Client: The target is an ACT domain-containing protein from Fictibacillus.

Target sequence: MFNYRLREQFLFAASDETIACMFSALADKGGNITAFEQTRAAGNRTFLNTVRLVSGKAEGENSDDLRTLKKILKKLGVYYKQKTVIQFIFTPGVAGQISAVYNLLWCRMTINAVYIGEDNILYMDVSNIEKAQRILSNPNSKPCHKNAE

Starting minibinder sequence: MSAPDRILAAFLAELGATKTPSEAKAAFNKYYLAVDEHEQRNGHSPVVEDVFAEQERRYRQRMRELRAMQ

In silico complex, binder last:
């Protein structure tokens, strides 16, 4: 059984300049970001980045955080997907917690992304949030099949 | 028709219906993300690479058209 919280992720594609404008706009409005992941694919598509972002503070977001981000992204012409993701609340000083949670989920759903935010808090974008909640809340959940070869 | 080709077709349809540069930018970002998500699940391929290139080429063309209308 793992302690977790549900958070709202914003997933979008944007240029370096658009991302910079977003950060400037958030700073001007006092908008908080607690997790941010930016990746750039190789090849002939080098001017857009894929971004996963969680607004607000590590403890949570409020309606103002979400509204502010949505308004900024819309003004910048950014199409985004809003999706509920898992924020993991790990026990300090205990090793192997990432491995444990990963091994509860990887055989039972698609893990689309795993990323680290403020205070080294872990976030997971999974294909089935309701199933993930059932698994994480059940102390009897079995780990995924280990490689027996 | 491959899944990347179907995504491209949907992009071109939405792009052609855009009326402002902002709408065209949003459509381009949306369908870029769709192809990227497909690639993450299924791996890179020459078809995926060609679709990305065509999305960008057609986006730039549409932006020129829309700006000429302003």
């Amino acid at each position: 059984m793992f302690n977790y919280r549900l958070r709202e992720q914003f997933l979008f594609a944007a240029s370096d300049e658009t991302i910079a404008c977003m950060f400037s706009a958030l700073a001007d409005k006092g908008g908080n970001i607690t997790a941010f992941e930016q990746t750039r694919a190789a090849g002939n598509r080098t001017f857009l980045n894929t971004v996963r972002l969680v607004s607000g503070k590590a403890e949570g977001e409020n309606s103002d955080d979400l509204r502010t981000l949505k308004k900024i992204l819309k003004k910048l012409g950014v199409y985004y997907k809003q999706k509920t993701v898992i924020q993991f609340i790990f026990t300090p000083g205990v090793a192997g917690q990432i491995s444990a949670v990963y091994n509860l989920l990887w055989c039972r759903m698609t893990i689309n992304a795993v990323y680290i935010g403020e205070d080294n808090i872990l976030y997971m974008d999974v294909s089935n949030i309701e199933k993930a909640q059932r698994i994480l809340s059940n102390p009897n959940s079995k780990p995924c099949h280990k490689n027996a070869e | 028709m491959s899944a990347p080709d179907r995504i491209l077709a949907a992009f071109l349809a939405e792009l052609g219906a855009t009326k402002t540069p902002s709408e065209a930018k949003a459509a381009f970002n949306k369908y870029y993300l769709a192809v990227d998500e497909h690639e993450q699940r299924n791996g890179h391929s020459p078809v995926v690479e060609d679709v990305f290139a065509e999305q960008e080429r057609r986006y730039r063309q549409r932006m020129r058209e829309l700006r000429a209308m302003q």

Consultant: The structures and binding effects here are all computed rather than measured, and may be mistaken.

Client: Does S to I at position 22 reduce the binder's affinity for the target?

Consultant: No, it is predicted to raise it greatly. In the binder's second helix, S22 only grazes target G77, whereas isoleucine brushes K74, K75 and L76 as well. The contacts are light, but a larger nonpolar side chain may cover the end of that target helix better. This mutant becomes the incumbent, the design to build on and beat.

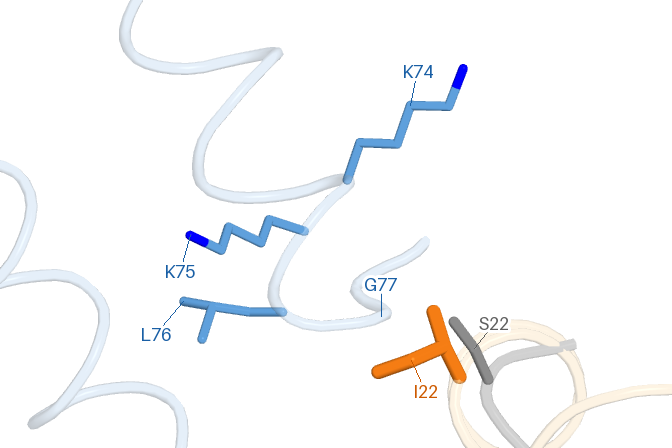
S to I at position 22 beside target K74, K75, L76 and G77, with the old side chain gray, the new one orange and target residues blue. Throughout, dashed lines are the polar contacts of just the one model drawn; only those that persist from model to model count as bonds in the text.

Client: True or false: F to D at position 52 strengthens binding.

Consultant: False; predicted binding gets weaker. F52, in the binder's third helix, rests against target R45. Aspartate keeps that contact and adds a salt bridge, but binder Y32 loses its hydrogen bond to the target's L48 backbone. The charge pair may be a poor trade for a broad aromatic face.

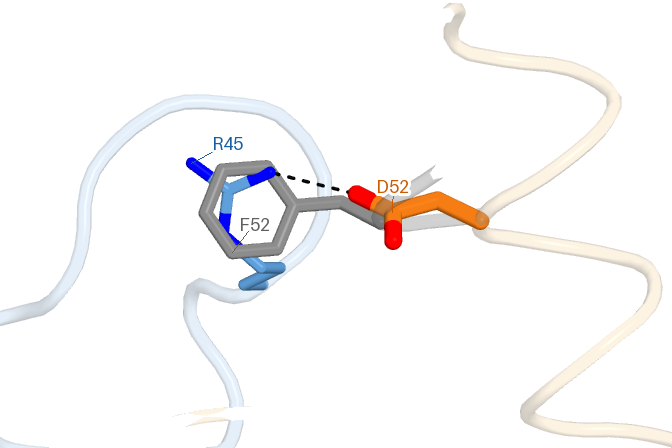
F to D at position 52, with target R45.

Client: Is the mutant with K to V at position 25 and K to Y at position 30 a weaker or stronger partner?

Consultant: Far weaker, the prediction suggests, with no reliable bound arrangement. Binder K25 hydrogen-bonds to target T18 and the L76 backbone, while binder K30 lies against target Y79. Valine cannot make those bonds, though the blame cannot be assigned to either replacement alone.

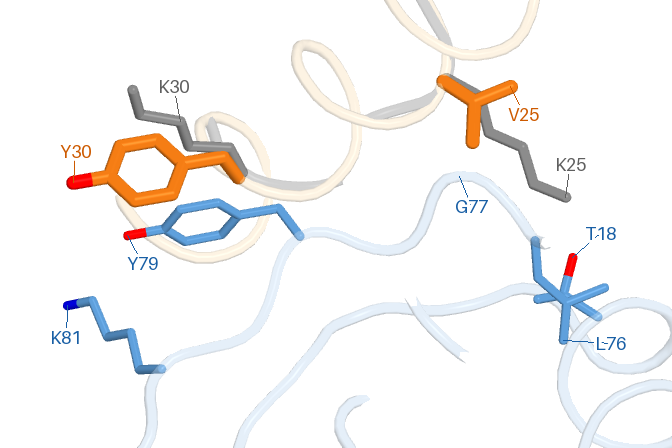
K to V at position 25 and K to Y at position 30, laid onto the incumbent's pose, with target T18, L76, G77 and Y79.

Client: Will E to L at position 37 let the binder engage the target more strongly?

Consultant: No, less strongly in the model. Binder E37 forms a salt bridge with target K81. Leucine touches target L11 and K81 but has no charge to pair with the lysine, which probably outweighs the added packing.

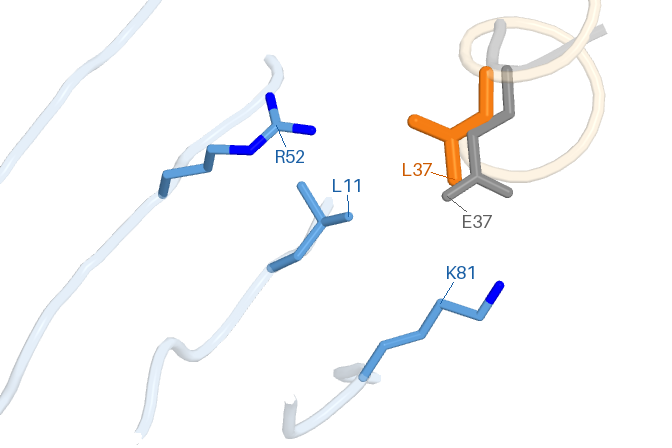
E to L at position 37, with target L11, R52 and K81.

Client: Describe the binding consequence of K to Y at position 25 with N to Y at position 29.

Consultant: Decline. The predicted drop is large, and the mutant cannot be placed with confidence. In the incumbent, K25 bonds to target T18 and L76, while N29 touches target A13 and hydrogen-bonds to the G77 backbone. Two bulky rings may not fit there, but their effects cannot be separated.

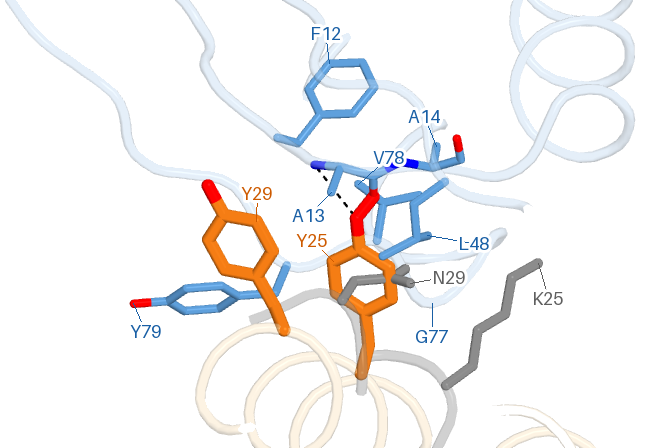
K to Y at position 25 and N to Y at position 29, with target A13, L48, G77 and Y79.

Client: Does N to M at position 29 reduce affinity?

Consultant: Yes, it sharply reduces predicted affinity. Methionine still touches target A13 but gives up asparagine's hydrogen bond to G77. Binder A26 also loses its backbone hydrogen bond to that glycine, suggesting that the longer side chain pushes the helix off the target loop.

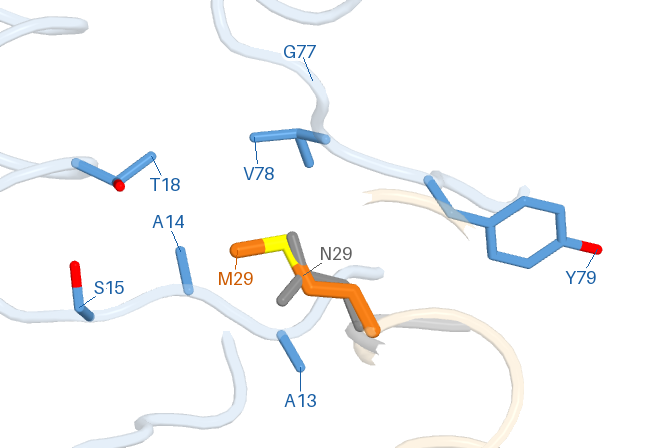
N to M at position 29, with target A13, T18, G77 and V78.

Client: True or false: N to G at position 29 strengthens binding.

Consultant: True, modelled binding improves. Glycine also gives up the bond to target G77, and only skims A13 and L48. However, binder I22 now settles against target G77, and binder L33 gains target A13 and Y79 while leaving K81. Removing the side chain seems to let the helix seat better, despite a lost hydrogen bond from binder D36 to target T50. This mutant is the new incumbent.

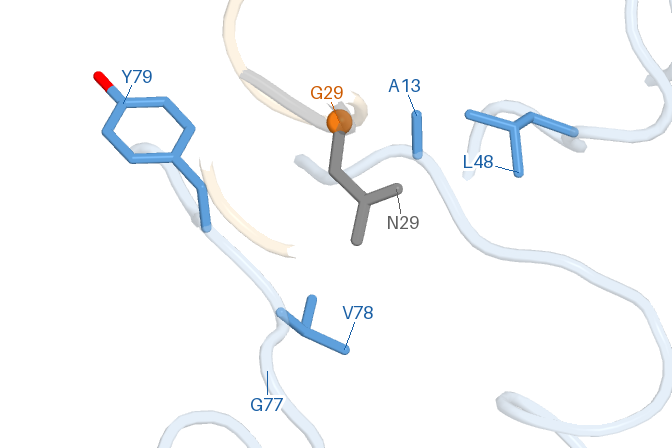
N to G at position 29, with target A13, L48 and G77.

Client: Is the mutant with E to H at position 49 a weaker or stronger partner?

Consultant: Apparently neither, by prediction. E49, in the binder's third helix, hardly reaches target N44. Histidine packs against it and adds a hydrogen bond, perhaps worth little more than the bonds to water it displaces. The incumbent stays.

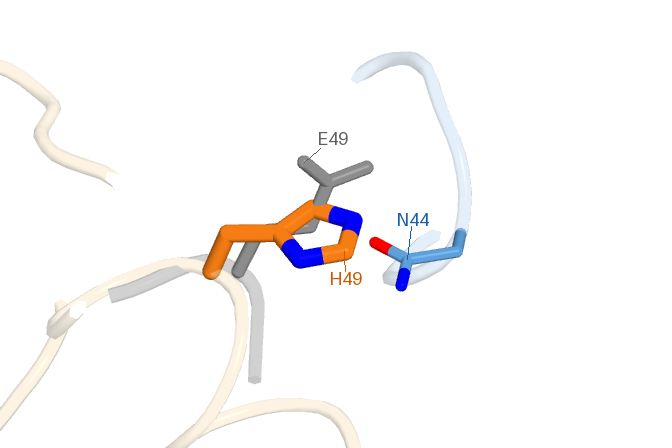
E to H at position 49, with target N44.

Client: Will G to Y at position 29 let the binder engage more strongly?

Consultant: No, it is expected to engage far less strongly. Where glycine makes only faint contact, tyrosine presses on target A13, A14, L48 and V78 and hydrogen-bonds to S15 and T18. But binder K25 loses its hold on target T18, and binder I22 its packing on target G77. The ring appears to gain contacts by displacing more useful ones.

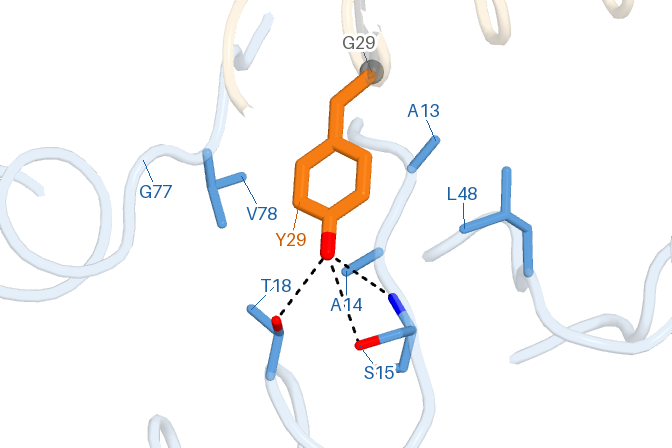
G to Y at position 29, with target A13, S15, T18 and L48.

Client: What does F to Y at position 28 do to binding?

Consultant: Nothing, as far as the prediction goes. Binder F28 lies against target T46 and L48, and tyrosine against F47 and L48. The added hydroxyl finds no hydrogen-bond partner on the target, and the incumbent is kept.

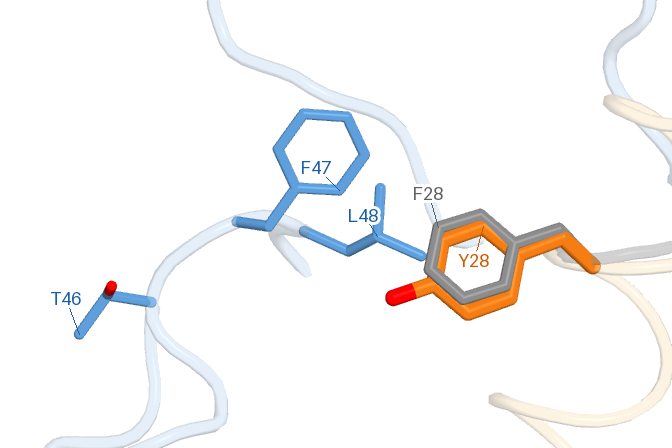
F to Y at position 28, with target T46, F47 and L48.

Client: Does G to F at position 29 with L to Q at position 33 reduce affinity?

Consultant: Yes, computed affinity falls steeply, and no dependable pose emerges. Binder G29 sits near target A13 and L48, and binder L33 covers target L11, F12, A13 and Y79. Crowding at the first site and a polar amide on that hydrophobic patch could both contribute.

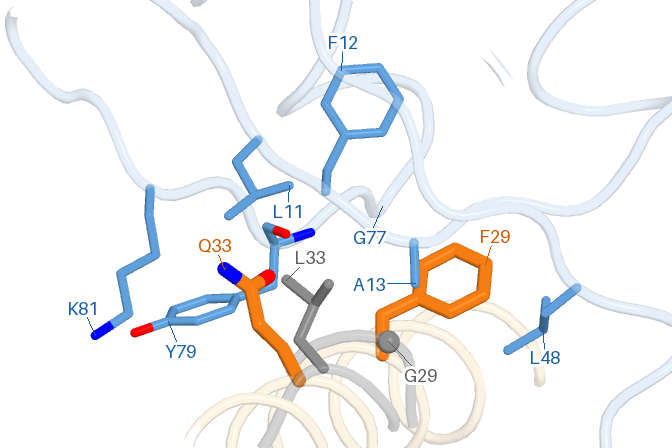
G to F at position 29 and L to Q at position 33, with target L11, F12, A13, L48 and Y79.

Client: True or false: D to Y at position 36 with E to N at position 49 strengthens binding.

Consultant: False; predicted binding is essentially unchanged. Binder D36 just grazes target T50, whereas tyrosine packs against it and hydrogen-bonds to target R52. Binder position 49 loses its faint touch on target N44. The added contacts bring no net advantage, and neither replacement is kept.

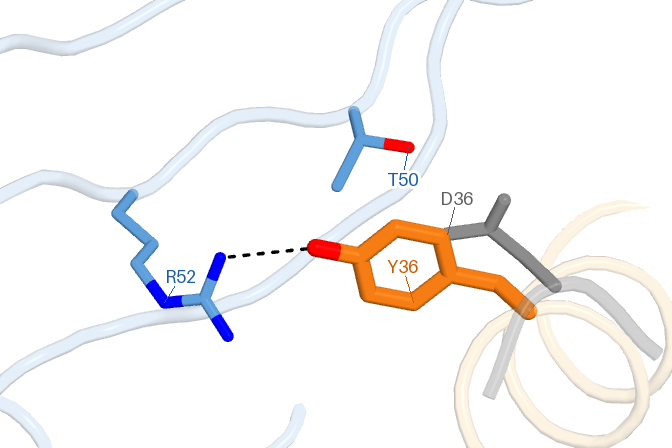
D to Y at position 36, with target T50 and R52.

Client: Is the mutant with K to V at position 30 a weaker or stronger partner?

Consultant: Much weaker, it appears from the model. Both side chains touch target Y79, although binder L33 loses target L11. Lysine's long, charged chain may suit the aromatic ring better, and valine is less comfortable in helices, but the contacts do not explain so large a drop.

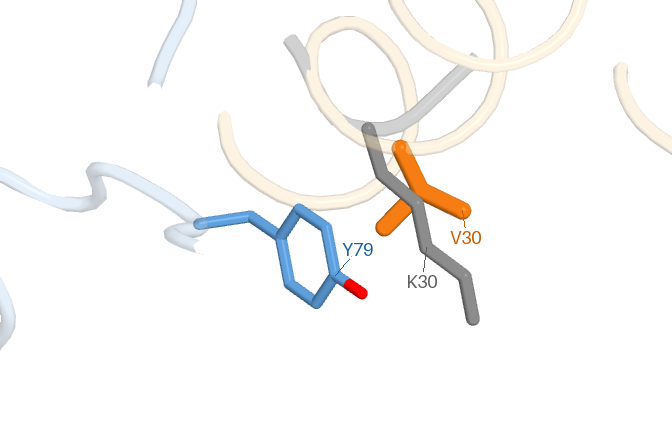
K to V at position 30, with target Y79.

Client: Will Y to H at position 32 let the binder engage more strongly?

Consultant: No, about as strongly in the prediction. Histidine meets the same target residues as tyrosine, A13, T46 and L48, so a smaller ring seems sufficient. The incumbent retains Y32.

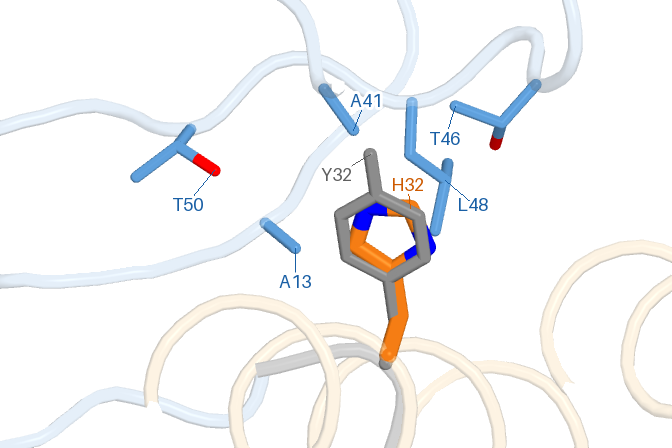
Y to H at position 32, with target A13, T46 and L48.

Client: Give a verdict on the binding consequence of E to G at position 56.

Consultant: None, according to the model. In the binder's third helix, E56 leans on target T46 and F47, while glycine scarcely reaches F47. That packing seems to contribute little, and the incumbent stands.

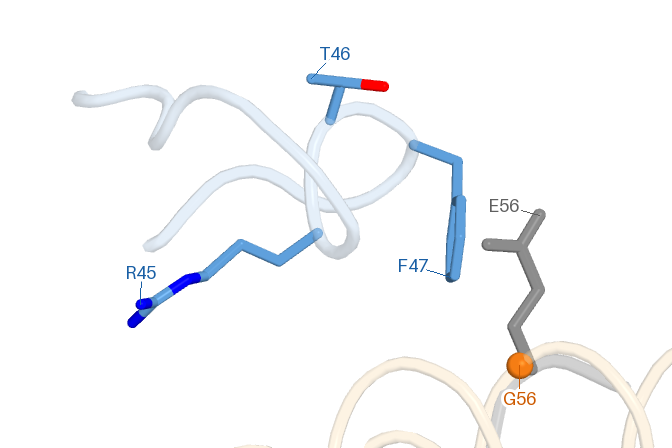
E to G at position 56, with target R45, T46 and F47.

Client: Does F to R at position 28 with D to Q at position 50 reduce affinity?

Consultant: No, it raises predicted affinity, and both replacements are kept. Arginine retains phenylalanine's contact with target L48 but not T46, and binder Y32 gains target F47. Binder position 50 has no lasting target contact before or after. These shifts do not clearly explain the gain, and neither replacement can take sole credit.

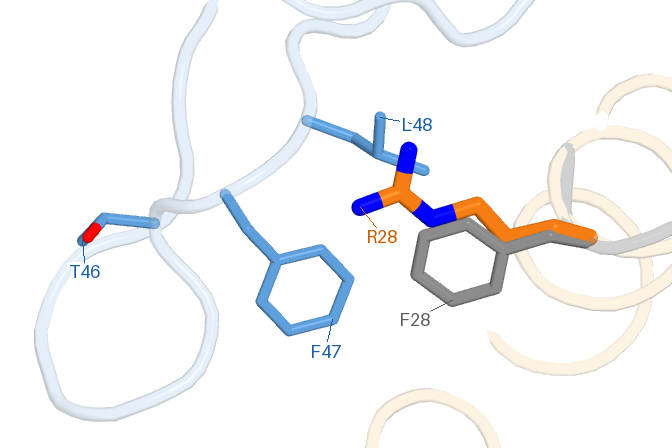
F to R at position 28, with target T46, F47 and L48.

Client: Which design is best overall?

Consultant: That mutant, which is predicted to bind far better than the start, with a confidently modelled interface. It carries S to I at position 22, F to R at position 28, N to G at position 29 and D to Q at position 50.

Its sequence: MSAPDRILAAFLAELGATKTPIEAKAARGKYYLAVDEHEQRNGHSPVVEQVFAEQERRYRQRMRELRAMQ

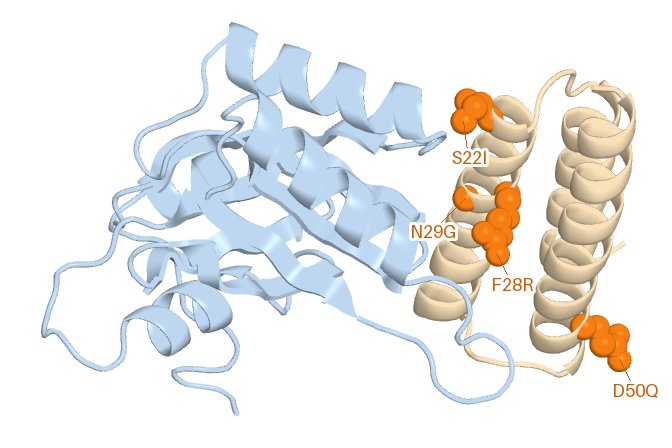
The whole final complex, with the target pale blue, the binder pale orange and side chains that differ from the start as orange spheres.

Client: What does this target want from a binder?

Consultant: The predictions favor an interface carried by the binder's second helix. At one end, they favor isoleucine at 22 against target G77, lysine at 25 bonding to target T18 and L76, and the A26 backbone within bonding reach of target G77. Position 29 does best as glycine. Further along, they favor lysine at 30 on target Y79, a ring at 32 against target A13 and L48, leucine at 33 on the target's hydrophobic patch around L11 and F12, and an acid at 37 paired with target K81. The cases for binder K25 and L33 rest on contacts and double mutants, and R28 and Q50 are supported only as a pair. In the third helix, phenylalanine at 52 is preferred over aspartate against target R45, while binder positions 49 and 56 look tolerant.

The predictions argue against bulk at binder position 29, valine at 30 and loss of the charge at 37, and against adding contacts at the expense of those around target T18 and G77.